Interviewer: The target is an Mss4-like protein from Delphacidae: MEKEQTLNIDELKEENGKNKRKLVCSFCPSVILIAGDGLYTEIEFALPTMTKQKGSDEVVEDQLSRYWRVANMYDFHNVGFSNTVDRNGQKKYLTCAECDMGPIGFFDTETKLSYVALARVKHEQ

The starting nanobody, numbered sequentially, is: QVQLQESGGGLVQAGGSLRLSCAASGRTFSIAAMGWFRQAPGKEREFVATVNWISGRTVYADFVKGRFTLSRDNAKNMVYLQMNSLKPEDTAVYYCGAVVADLRYSGIIRFLYWGQGTQVTVSS

A model of the two together, with the target as the first chain:
Amino acid sequence: MEKEQTLNIDELKEENGKNKRKLVCSFCPSVILIAGDGLYTEIEFALPTMTKQKGSDEVVEDQLSRYWRVANMYDFHNVGFSNTVDRNGQKKYLTCAECDMGPIGFFDTETKLSYVALARVKHEQ
Amino acid sequence: QVQLQESGGGLVQAGGSLRLSCAASGRTFSIAAMGWFRQAPGKEREFVATVNWISGRTVYADFVKGRFTLSRDNAKNMVYLQMNSLKPEDTAVYYCGAVVADLRYSGIIRFLYWGQGTQVTVSS
């Protein structure tokens, strides 16, 4: 799992904003989204951290802003929903359907758009 | 809190076998998946094999398929990696990883835990 500010966006997106590389789960080899199906989008949305620090019981959120927007849910090769909603009940978290790793992003129930965090997936050729 | 403890690493000659074990322990948790990764010096950590805890489905990296077998013991929250026909390029620190649902939040939150790793060294 990479921190958001270490990502080189120019290596990861095309001129038209689409993802240059396929998105792969950080825990298993499952393909989340193939190249070309996500649109780079800057939107502020915090996700619960996926890495638990030893000795801590508190859930920490990562403040993230860099996402691949996916207009059609059926464009995902493998994605699952958490039962989790955000505090307002308008968003659902996304996970890897194969191993349940996540949250890797969120789904907006009002717009029907999905967002995969750049920091929560691997970008592979 | 969940803790992962690997065991079974060591030094073996090429063509030999090793069996790695990993136990998950802790309170009030549910495993979603467990698996093995490895990291050689100067390289990134790479996927070896995982098992989905609900379906029992296993997935292997292409480079180890046929030589390694992943198995599990659901009752003990353990996974095993049987490594046969070992090659010098299999030399690495092998890490157990687990995706865990924290039942204190009704299983809503997922966490990735890693063990400390166990060294596997394959001599030619």

All structures and binding effects here come from computation, not measurement.

What does A33S+V99I do to the binder's affinity?

Designer: It raises predicted affinity, so this becomes the running best. In CDR1, S33 keeps alanine's contact with target C99 and adds a hydrogen bond to its backbone. In CDR3, the larger I99 still lies against target F27 and M101, though binder L112 loses target M101. Either swap could explain the gain.

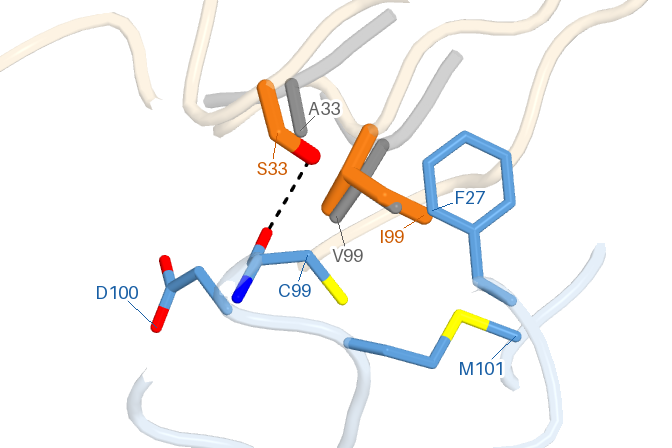
A33S+V99I near target F27, C99 and M101, with old side chains gray, new ones orange and target residues blue. In every panel, a dashed line is a polar contact in that particular model; the text counts only contacts that most of the models share.

Interviewer: Does R110F+F111W reduce affinity?

Designer: Yes, predicted affinity falls sharply, and no reliable pose emerges. In CDR3, R110 forms a salt bridge with target D100, while F111 rests on target T51 and K52. Phenylalanine cannot replace that charge, which may contribute.

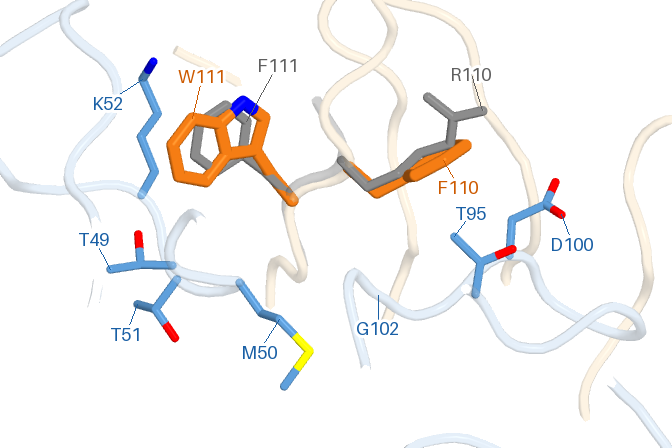
R110F+F111W near target T51, K52 and D100.

Interviewer: Does G97M+A98F+R104E raise, lower or preserve binding?

Designer: It greatly lowers predicted binding, leaving the placement uncertain. CDR3's small G97 and A98 only graze target F27, so bulk might not fit. R104E also turns a salt-bridge partner of target D57 into a like charge.

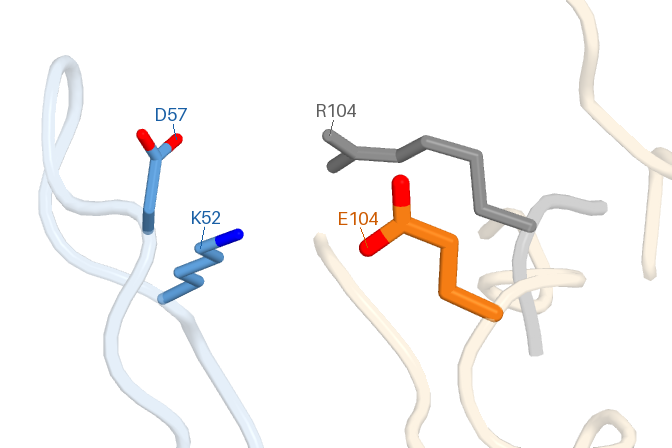
R104E near target K52 and D57.

Interviewer: If the running best acquires G97E+Y105F+F111Y+L112F, which way does binding move?

Designer: Far downward, the prediction says, with no trustworthy structure. All four original CDR3 residues touch the target, with Y105 hydrogen-bonding to target D57's backbone. Removing its hydroxyl, or putting charge beside hydrophobic target F27, could hurt.

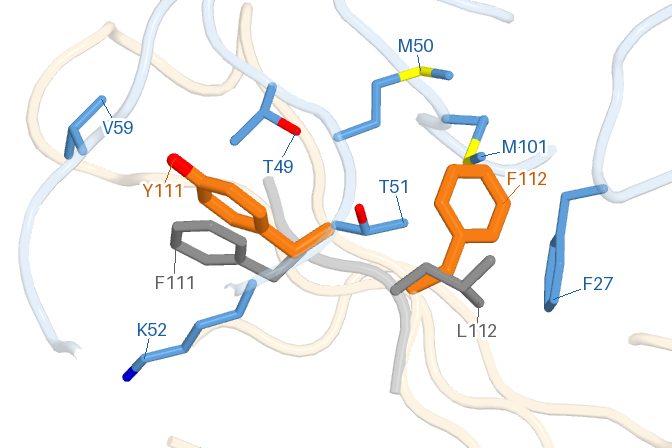
F111Y+L112F laid onto the earlier pose, near target F27, M50 and K52.

Interviewer: Does G97F+F111L weaken or strengthen the grip?

Designer: It weakens the modelled grip considerably. F97 gains packing against target F27, but L111 loses phenylalanine's contacts with target T51 and K52. The backbone hydrogen bond between binder L112 and target M50 also disappears, so the losses seem to outweigh the gains.

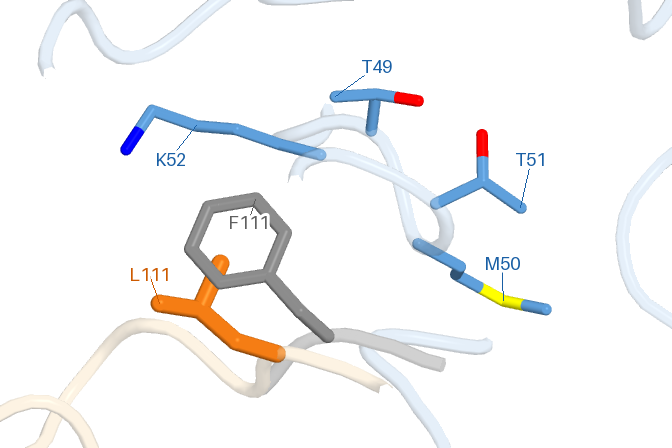
F111L near target M50, T51 and K52.

Interviewer: Your call on A32I+S33I+I99L: keep, cut or indifferent?

Designer: Cut; predicted binding is much worse, and the pose is unresolved. Binder A32 and S33 sit against target D100 and C99. Isoleucines may crowd that loop and offer no hydroxyl, while L99 reshapes a side chain facing target F27.

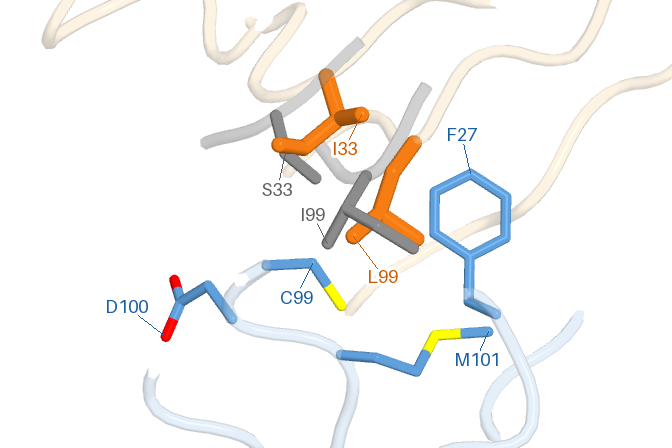
S33I+I99L near target F27, C99 and M101.

Interviewer: What does A32S+A101I+I108S do to affinity?

Designer: It raises computed affinity, giving a new running best. S32 adds a hydrogen bond to target D100, which CDR3's I101 now brushes. S108 trades packing against target Y93 for glancing contacts, and binder D102 gains a salt bridge with target K52. A small hydroxyl plausibly suits the acidic loop, but no swap is isolated.

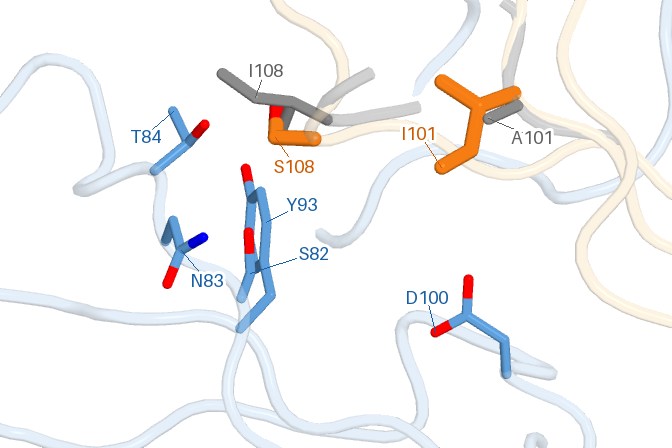
A101I+I108S near target S82, T84, Y93 and D100.

Interviewer: Does S33Y+G97N+I99Y reduce affinity?

Designer: Yes, expected affinity drops steeply, without a dependable pose. Tyrosines may be too large where S33 bonds to target C99 and I99 nestles against target F27, D100 and M101. N97 also brings a polar group toward target F27.

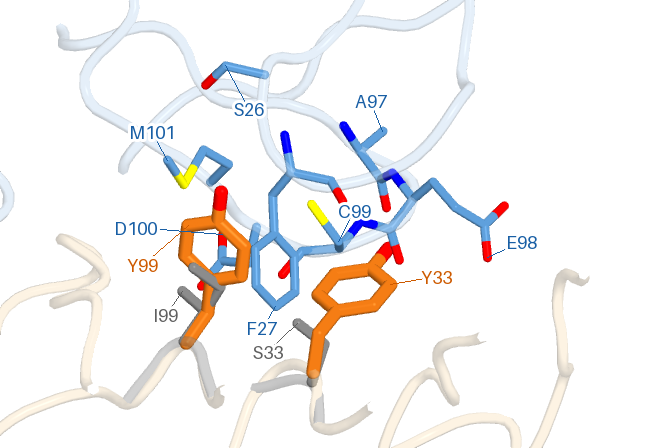
S33Y+I99Y laid onto the earlier pose, near target F27, C99 and M101.

Interviewer: Does S33K+N52S+G97F+L112V raise, lower or preserve binding?

Designer: It lowers predicted binding severely. S33 and CDR2's N52 hydrogen-bond to the target backbone at C99 and E98, and changing their length could break those bonds. Valine may also reach target F27 less well than leucine, but there is no credible pose to check.

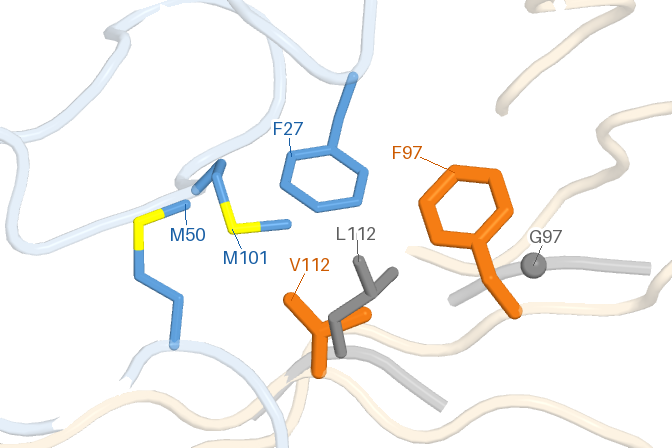
G97F+L112V near target F27, M50 and M101.

Interviewer: Suppose the running best takes R110Y+L112T. Where does binding go?

Designer: Steeply down in the prediction, with no settled placement. Tyrosine removes the charge paired with target D100, and threonine offers target F27 less hydrophobic surface than leucine. Either might be costly.

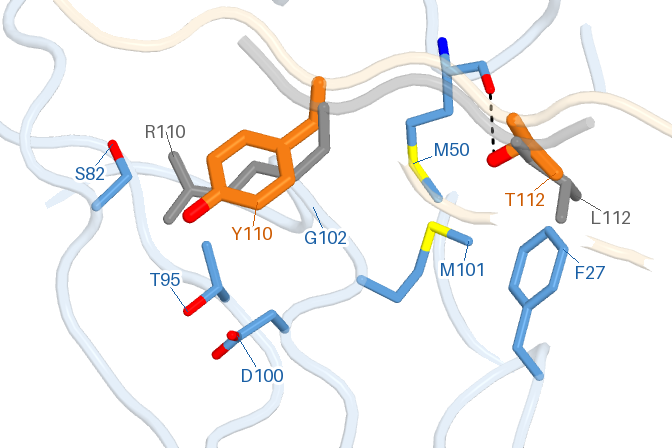
R110Y+L112T near target F27, T95 and D100.

Interviewer: Does S33V+R104Y+I109M weaken or strengthen the grip?

Designer: It greatly weakens the computed grip. The swaps remove the hydroxyl bonded to target C99 and the charge paired with target D57, and alter CDR3's contact with target P48 and V59. With the variant's pose uncertain, the cause stays open.

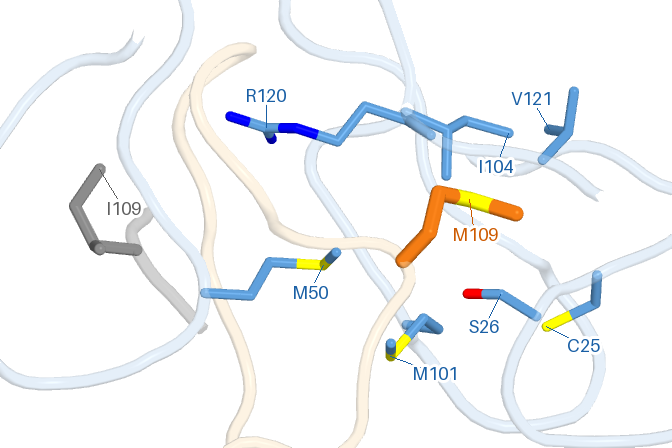
I109M laid onto the earlier pose, with target C25, S26, M50 and M101.

Interviewer: Keep, cut or indifferent on S32I+S33A+N52R+R110G?

Designer: Cut; modelled binding is far worse, and no convincing pose appears. All four original side chains make polar contacts with the target's E98–D100 stretch, so this probably dismantles that network.

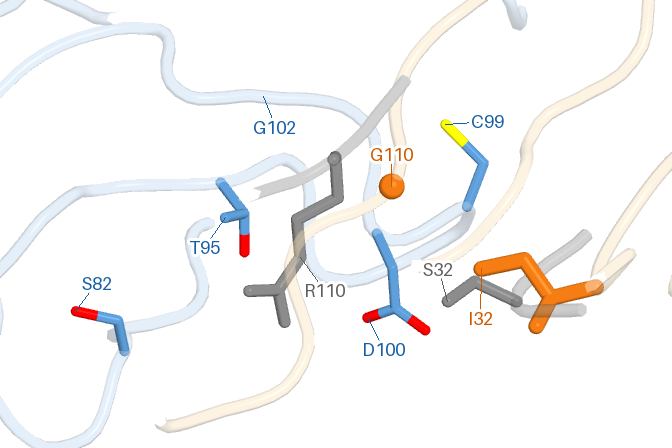
S32I+R110G near target T95, C99 and D100.

Interviewer: What does S33D+I101K+F111W+Y113W do to affinity?

Designer: It reduces predicted affinity greatly, and the binder sits differently. Both tryptophans retain contact with target K52 and reach its neighbours, but D33 and K101 make no lasting contact. Losing serine's bond to target C99 may matter more than the added aromatic packing.

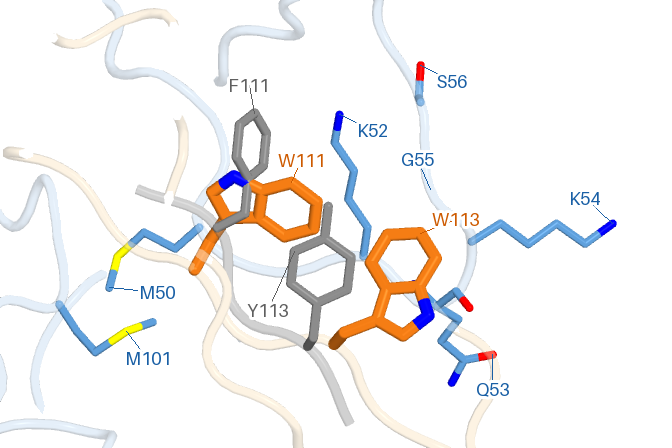
F111W+Y113W near target M50, K52, K54 and G55.

Interviewer: Does I54D+R104Y+G107E+I109Y reduce affinity?

Designer: No, predicted affinity increases, and this variant becomes the running best. E107 hydrogen-bonds to target N83, where glycine had no stable contact, and Y109 keeps the packing against target P48 and V59. Y104 gives up the salt bridge to target D57 but may relieve repulsion from target K52, which also loses its bridge to binder D102. CDR2's position 54 has no steady contact either way. Credit cannot be divided.

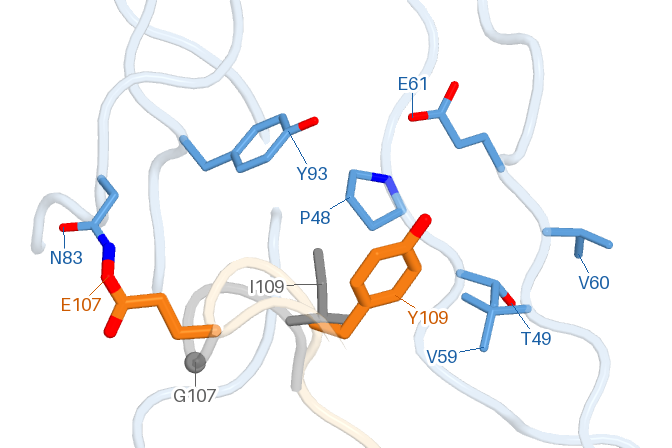
G107E+I109Y near target P48, V59 and N83.

Interviewer: Does N52D+L112F raise, lower or preserve binding?

Designer: It lowers computed binding sharply, leaving no reliable pose. Aspartate cannot donate a hydrogen bond to target E98's backbone as asparagine can, and it adds charge beside an acidic residue. Phenylalanine might also crowd target F27.

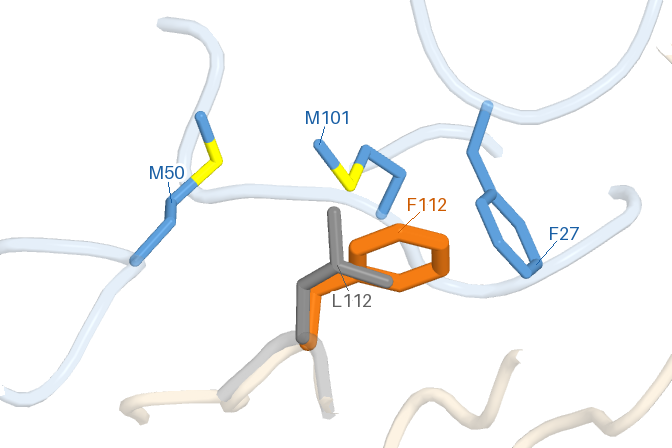
L112F laid onto the earlier pose, near target F27, M50 and M101.

Interviewer: Which design is best overall?

Designer: The one combining A33S+V99I, A32S+A101I+I108S and I54D+R104Y+G107E+I109Y. It has a confidently modelled interface and is predicted to bind far better than the start: QVQLQESGGGLVQAGGSLRLSCAASGRTFSISSMGWFRQAPGKEREFVATVNWDSGRTVYADFVKGRFTLSRDNAKNMVYLQMNSLKPEDTAVYYCGAIVIDLYYSESYRFLYWGQGTQVTVSS

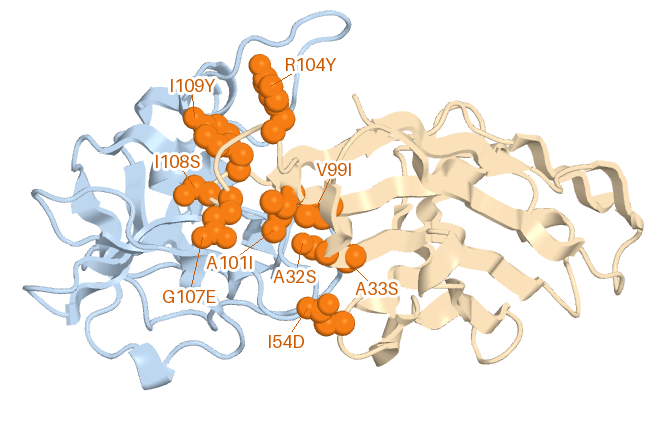
The final complex, target pale blue and binder pale orange, with changed side chains as orange spheres.

Interviewer: What does this target want from a binder?

Designer: The predictions favor polar partners for the target's E98–D100 loop: small serines at binder positions 32 and 33, asparagine at 52, and arginines at 57 and 110. They favor hydrophobic cover for target F27 from binder F37, I99, L112 and W114, with L112's backbone bonded to target M50. Binder aromatics Y105, Y109 and F111 cover the target's P48, K52 and V59 patch, while binder E107 reaches target N83.

They disfavor enlarging binder S33 or G97, removing R110's charge, and replacing N52, F111 or L112. Those swaps always come with others, so each warning is an inference.